Q: What surface of the target, a carrier domain-containing protein from Gammaproteobacteria, does this 93-residue minibinder cover?

The target sequence is: MTISSTTKEFILSCLEKVGVDNRKLAAIAQGADIYGPEGLLDSIHLVGFIAEMGEWMEARTEVSGSFFDILDGDLFENFKNINQIESLLSRRFSDVSFSS

The starting binder is: SEEERIKEELLEESIRLFLRAILVFRRAMRVSGGRMPEDNYRRLLRLFDILLGALMEFYEGRVEIERTRRILREARRILERLEEIVGAEEAAQ

Here is the predicted structure of the unmutated complex.
Amino acid sequence: MTISSTTKEFILSCLEKVGVDNRKLAAIAQGADIYGPEGLLDSIHLVGFIAEMGEWMEARTEVSGSFFDILDGDLFENFKNINQIESLLSRRFSDVSFSS
Amino acid sequence: SEEERIKEELLEESIRLFLRAILVFRRAMRVSGGRMPEDNYRRLLRLFDILLGALMEFYEGRVEIERTRRILREARRILERLEEIVGAEEAAQ
Repeated sequence: MTISSTTKEFILSCLEKVGVDNRKLAAIAQGADIYGPEGLLDSIHLVGFIAEMGEWMEARTEVSGSFFDILDGDLFENFKNINQIESLLSRRFSDVSFSS
Repeated sequence: SEEERIKEELLEESIRLFLRAILVFRRAMRVSGGRMPEDNYRRLLRLFDILLGALMEFYEGRVEIERTRRILREARRILERLEEIVGAEEAAQ
């Protein structure tokens, strides 16, 4: 329960760090599309967000393998909204605590 | 069909180039201590705009083979130039 809320806070923190404004952050927190046909992020914000998460994961020594292995043909489905990203992180990095 | 096979190959190439682009971005950030030269940053911005655009066309089912080939050739050229620049900077460390 709180782990799910903490993961969403981590996601929002990464988005904030790459310059996503407060109106977009609030919309994303409510489930708005992040990237895709109706997504709120442009390409540089999306890449920066992915890089920010990757740097956070790399700083934790218990994360083996490359964070960027999540980049495949399902990229736009997995990064469609905050719930999809949370689900992806929970599936791929179940041993990781996403506390900022 | 032959058309579907070619589009699948272009999607695979798009994904490979996108991964290489992310990796060179991280190398560039690392070698510059987080203060990447503006020209390198501009090249990366253009590179990601091209690659994400191509991937979006695949996702939306709007792929045009010859246009995609042209776009990926430009992305590859930019990516290879960045890899060369960053590699030279790493070797100088």

A: Two binder helices lie across a largely hydrophobic patch of helices and loops, bordered by acidic side chains. All structures and effects of mutations discussed here are computed predictions, not measurements. Each variant is compared with the parent sequence, meaning the best design so far, and residues are the binder's unless assigned to the target.

Q: Would F48W/E60V be worth keeping for binding purposes?

A: No, predicted binding declines. Both sites are on helix 2, where F48 rests against target V47 and E60 only grazes target P37. The variant has no reliable placement on the target, so its contacts are unknown. Tryptophan may be too bulky, but the mutations cannot be judged separately.

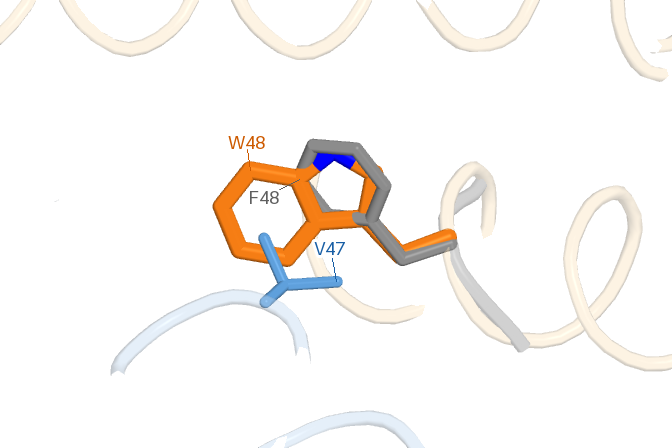
F48W beside target V47, with the old side chain in gray, the new one in orange and the target in blue. The close-ups each come from a single predicted structure, whose polar contacts are dashed; the text goes by what most predictions agree on, which may be fewer bonds.

Q: Is L52I/E60I a gain-of-affinity change?

A: No, it reduces predicted affinity. L52, on helix 2, sits against target S43 and L46. Isoleucine is similarly hydrophobic but branches closer to the backbone, which might spoil that fit. The variant's structure is too uncertain to confirm this.

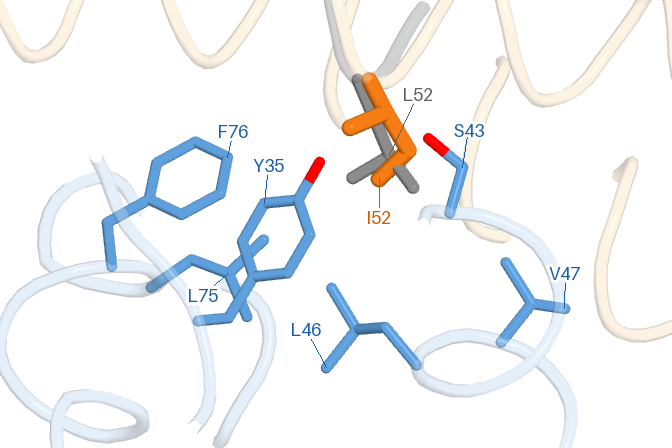
L52I among target Y35, S43, L46 and F76.

Q: Should I expect I6E/I22T to boost binding?

A: No, expect a decline. On helix 1, I6 makes no consistent target contact, whereas I22 nestles against target F68 and L71. The new contacts are unresolved, but a smaller, polar threonine facing those hydrophobic residues is the likelier cause.

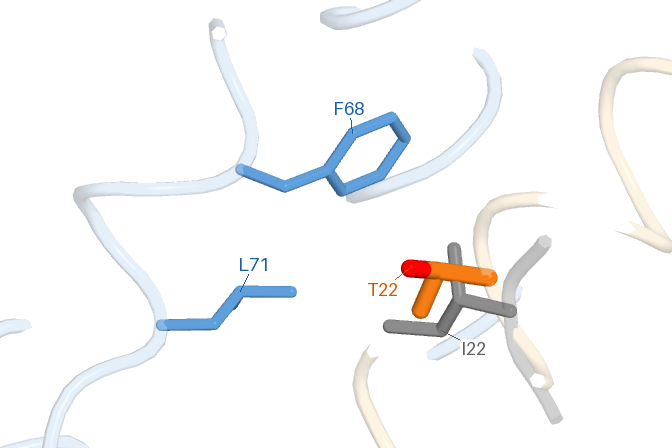
I22T beside target F68 and L71.

Q: Is the L52K/E60D variant a stronger binder?

A: No, it is predicted to be far weaker, with no dependable bound arrangement. E60D shortens a side chain at the rim and keeps its charge. L52K puts a charge where leucine meets target S43 and L46, and burying it would probably be costly.

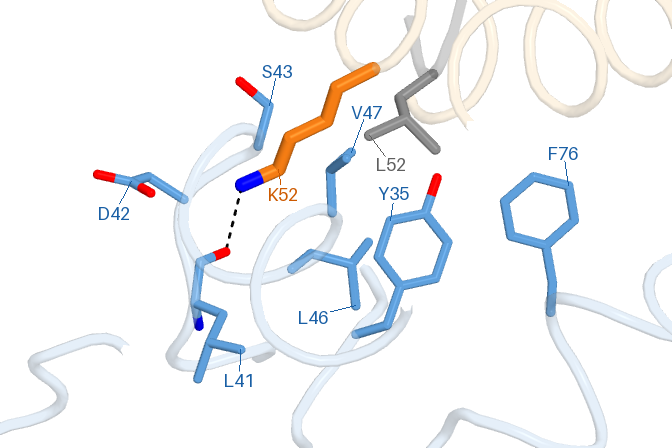
L52K near target Y35, D42, S43, L46 and F76.

Q: Could L45Y/Y59L give the binder a tighter hold?

A: No, the modelled hold is looser. On helix 2, L45 touches target I44, and Y59 lies against target P37 and F76. Adding a ring at the first site or removing one at the second could hurt, but the variant cannot be placed well enough to tell.

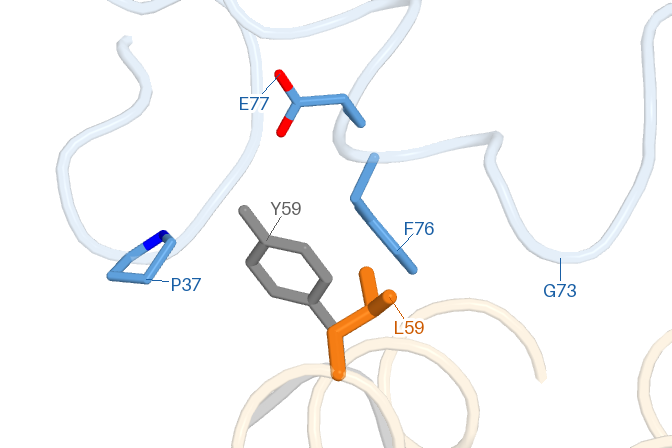
Y59L overlaid on the parent's pose, near target P37, F76 and E77.

Q: Consider L55Y/E60F. Does it raise, lower or preserve binding?

A: It lowers predicted binding. L55, on helix 2, leans on target F76, while E60 hardly reaches target P37. The larger rings may be hard to accommodate, although where they would settle is unclear.

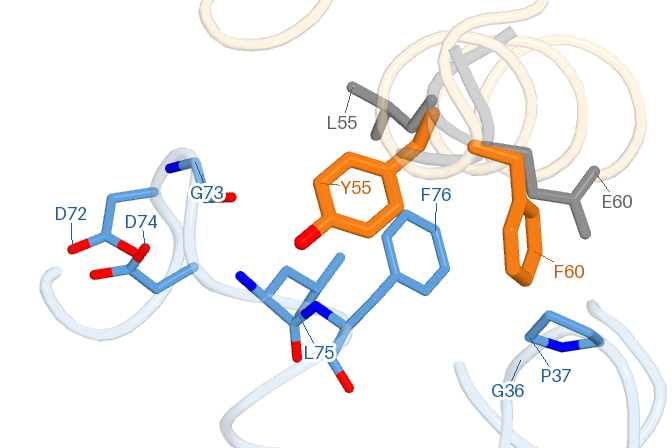
L55Y/E60F overlaid on the parent's pose, near target P37, L75 and F76.

Q: If I15V/R26K were adopted, would it be worth keeping?

A: No, computed binding declines. I15 contacts target D72, and R26 forms a salt bridge with target E58 while lying against target F68. Both helix 1 mutations keep the general chemistry but shorten the reach. Without trustworthy new contacts, the cause stays open.

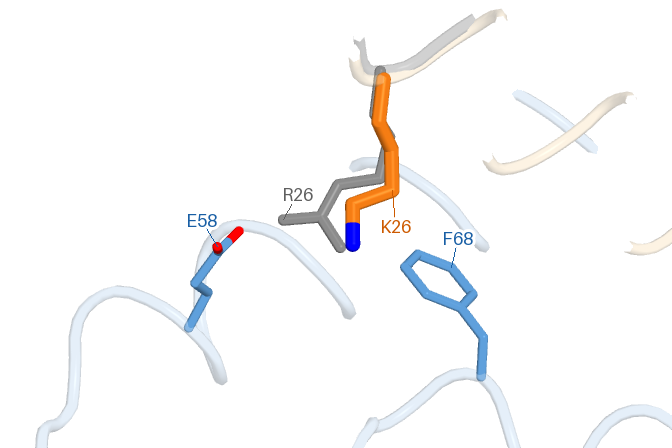
R26K overlaid on the parent's pose, with target E58 and F68.

Q: Does F18Y/Y59V bring a gain in affinity?

A: No, predicted affinity falls, and the binding position is uncertain. F18, on helix 1, meets target L71 and L75, where an added hydroxyl might lack a partner. Valine at 59 may also fall short of target P37 and F76, which tyrosine reaches.

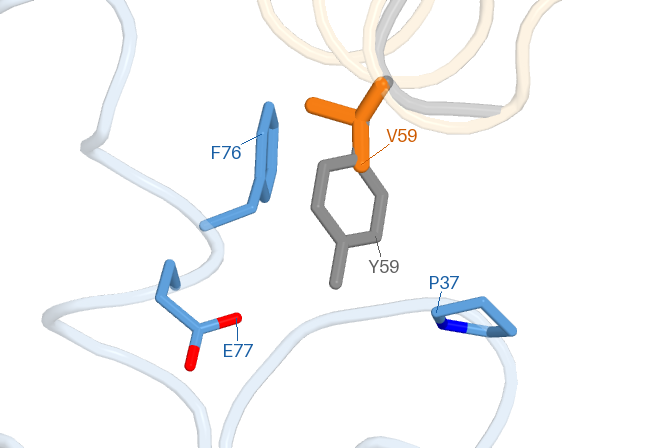
Y59V overlaid on the parent's pose, with target P37, F76 and E77.

Q: Is F25K/R30N likely to boost binding?

A: No, expect a large decline. On helix 1, F25 covers target A51 and R30 pairs with the charge of target E58. No convincing complex emerges, but the variant plausibly gives up both hydrophobic cover and a salt bridge.

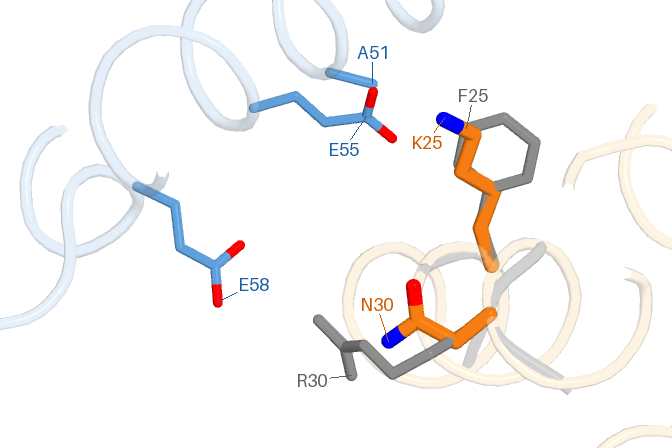
F25K/R30N overlaid on the parent's pose, with target A51, E55 and E58.

Q: Does F48W/L55Y make a stronger binder?

A: No, it is predicted to be weaker. It enlarges the side chains facing target V47 and F76. Crowding would fit the earlier variants carrying these mutations, but neither appears alone, and the new contacts are again undetermined.

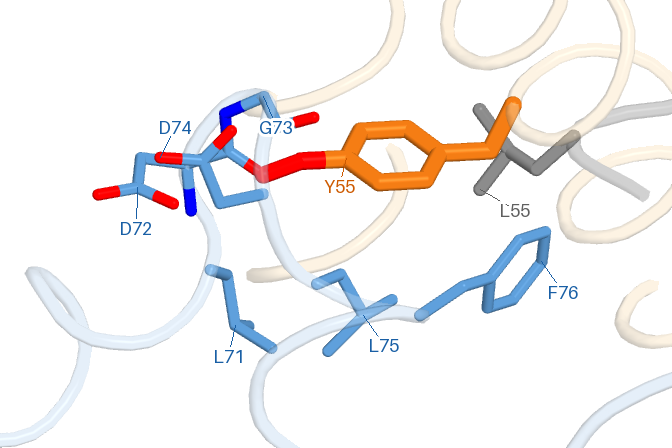
L55Y near target L71, G73, L75 and F76.

Q: Could L52F/E60Y tighten the hold on the target?

A: No, a looser hold is predicted, with no clear binding geometry. The space by target S43 and L46 may suit leucine better than a rigid ring. However, every change to L52 so far also alters E60, at the rim by target P37.

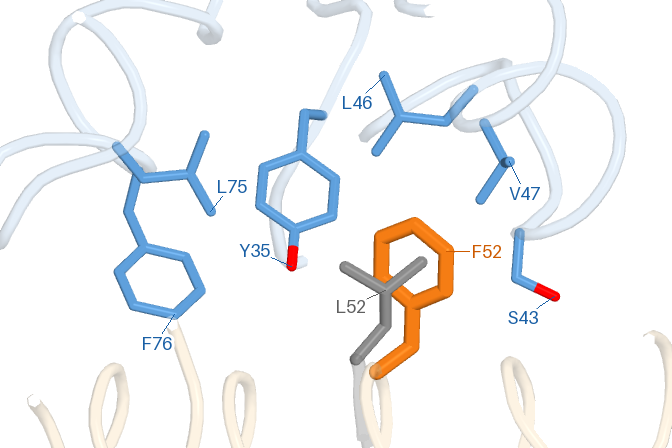
L52F among target Y35, S43, L46 and F76.

Q: Consider F25Y/L45S. Does binding rise, fall or stay level?

A: Predicted binding rises greatly, and this becomes the parent sequence. Where F25 contacts target A51, Y25 spreads across target I44, V47, G48 and A51. Glycine and alanine leave a shallow surface on a helix, which can suit a flat ring. The smaller S45 still touches target I44, now joined by binder Y41. Elsewhere, L52 gains target F76 and M56 loses target G36. Serine may make room for the tyrosines, but neither mutation can take sole credit.

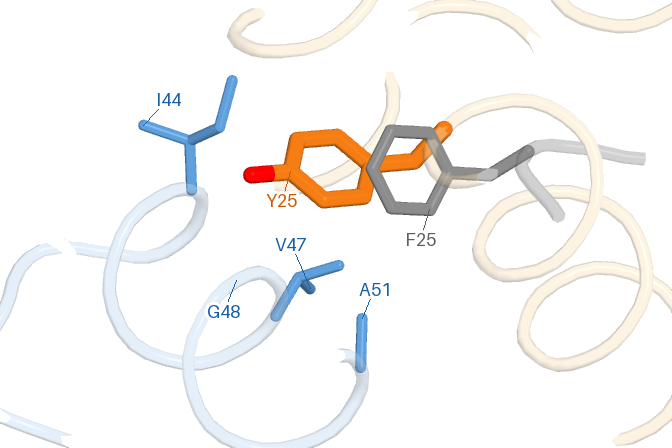
F25Y with target I44, V47, G48 and A51.

Q: On that parent sequence, would Y25L/Y41R be worth adopting?

A: No, predicted binding drops sharply. It removes both the Y25 ring lying along the target helix and the Y41 ring that helix 2 sets against target I44. Lost aromatic packing is a reasonable explanation, though the replacements cannot be located reliably.

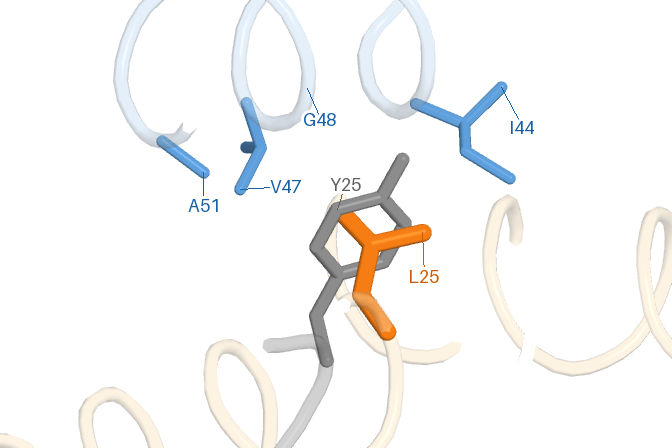
Y25L with target I44, V47, G48 and A51.

Q: Is Y25I/L52E a gain-of-affinity pair?

A: No, computed affinity is much lower, and the complex is poorly defined. Isoleucine probably cannot span target I44 to A51 as tyrosine does. Glutamate also brings a charge to the spot where L52 now meets target Y35, S43 and F76.

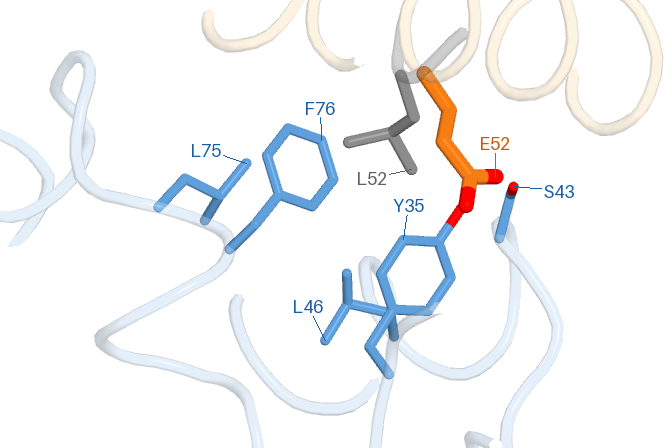
L52E overlaid on the parent's pose, near target Y35, S43, L46 and F76.

Q: Should I expect a boost from Y25V/L52Y?

A: No, expect binding to fall steeply. Valine offers much less surface to the target helix than Y25, while tyrosine may overfill leucine's place by target Y35 and F76. Both ideas rest on the parent's contacts, since the variant's are unsettled.

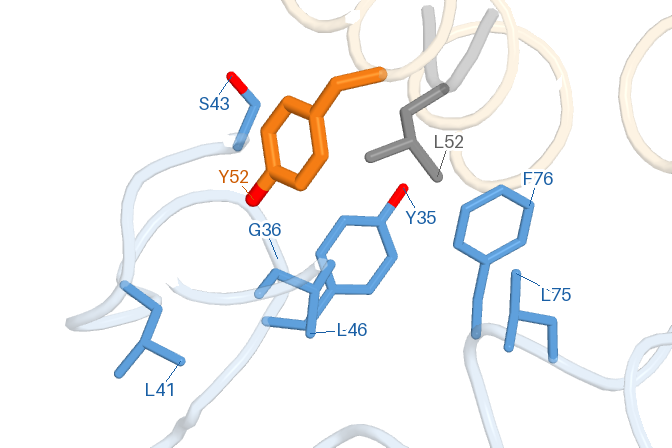
L52Y among target Y35, S43, L46 and F76.

Q: Is the F18M/R26I variant a stronger binder?

A: Yes, it is predicted to be stronger, and it becomes the parent sequence. M18 keeps target L71 but gives up phenylalanine's contacts with target V47 and L75. I26 stays against target A51 and E55, without arginine's salt bridges to target E55 and E58. Meanwhile, I22 and L52 pick up target V47, and Y25 loses target I44. Repacking may offset the losses, but the contacts do not clearly explain the gain.

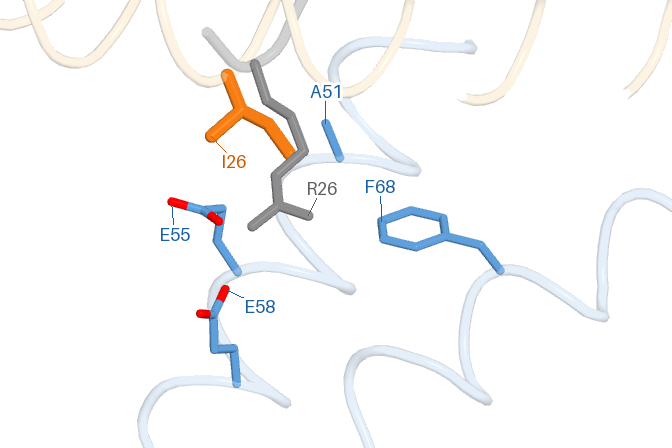
R26I with target A51, E55, E58 and F68.

Q: Could L19V/F48A give a tighter hold?

A: Yes, the modelled hold is tighter, and both mutations are carried forward. On helix 1, V19 keeps leucine's contact with target F68 but not target L71. A48 touches only target S43, where the parent's F48 also reaches target I44 and V47. Elsewhere, L11 gains target G73 and I15 gains target L71 and D72, while M18 leaves target L71, and I22 and L52 leave target V47. The smaller side chains may together let helix 1 settle against the target's loop.

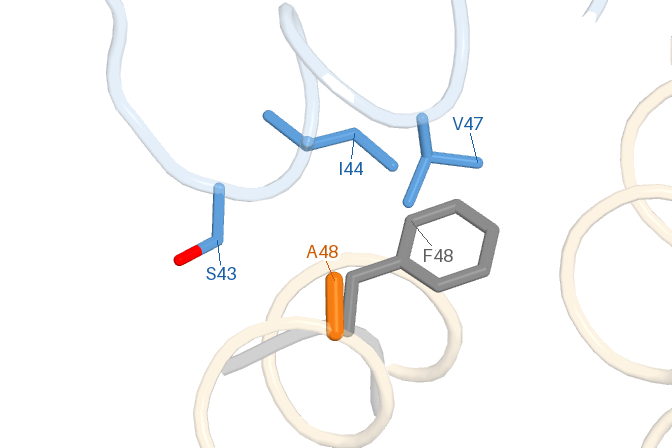
F48A with target S43, I44 and V47.

Q: Which design is best overall?

A: The one carrying F18M/L19V/F25Y/R26I/L45S/F48A, with a confidently modelled interface and far better predicted binding than the start.

Its sequence is: SEEERIKEELLEESIRLMVRAILVYIRAMRVSGGRMPEDNYRRLSRLADILLGALMEFYEGRVEIERTRRILREARRILERLEEIVGAEEAAQ

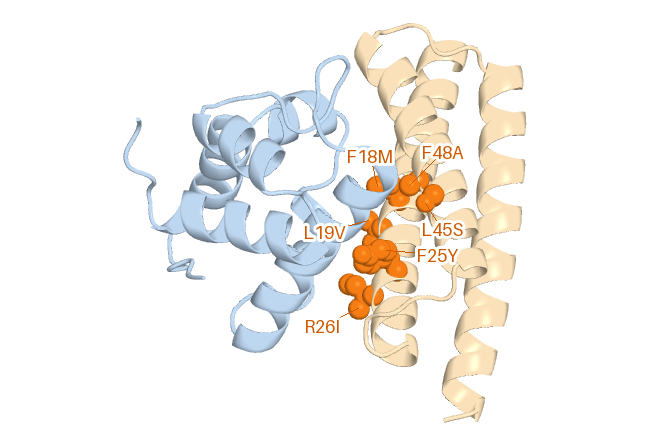
The whole final complex, with the target in pale blue, the binder in pale orange and side chains that differ from the start as orange spheres.

Q: What does this target want from a binder?

A: The predictions favor broad hydrophobic packing without excess bulk. On helix 1, that means tyrosine at 25 over target I44, V47, G48 and A51, and aliphatic side chains at 15, 19, 22, 23 and 26 along the surface around target A51, F68 and L71. On helix 2, they favor Y41 against target I44, small residues at 45 and 48, and L52, L55, M56 and Y59 gathered around target F76.

Polar contacts complete the modelled interface. R30 forms salt bridges with target E55 and E58, D49 hydrogen-bonds to target S43, and Y59 does so to target E77.

Because the mutations come in pairs, preferences at single positions are inferences. With that caution, the predictions argue against charged or aromatic residues at 52, lysine or aliphatic residues at 25, threonine at 22, tryptophan at 48, tyrosine at 55, and loss of the ring at 59.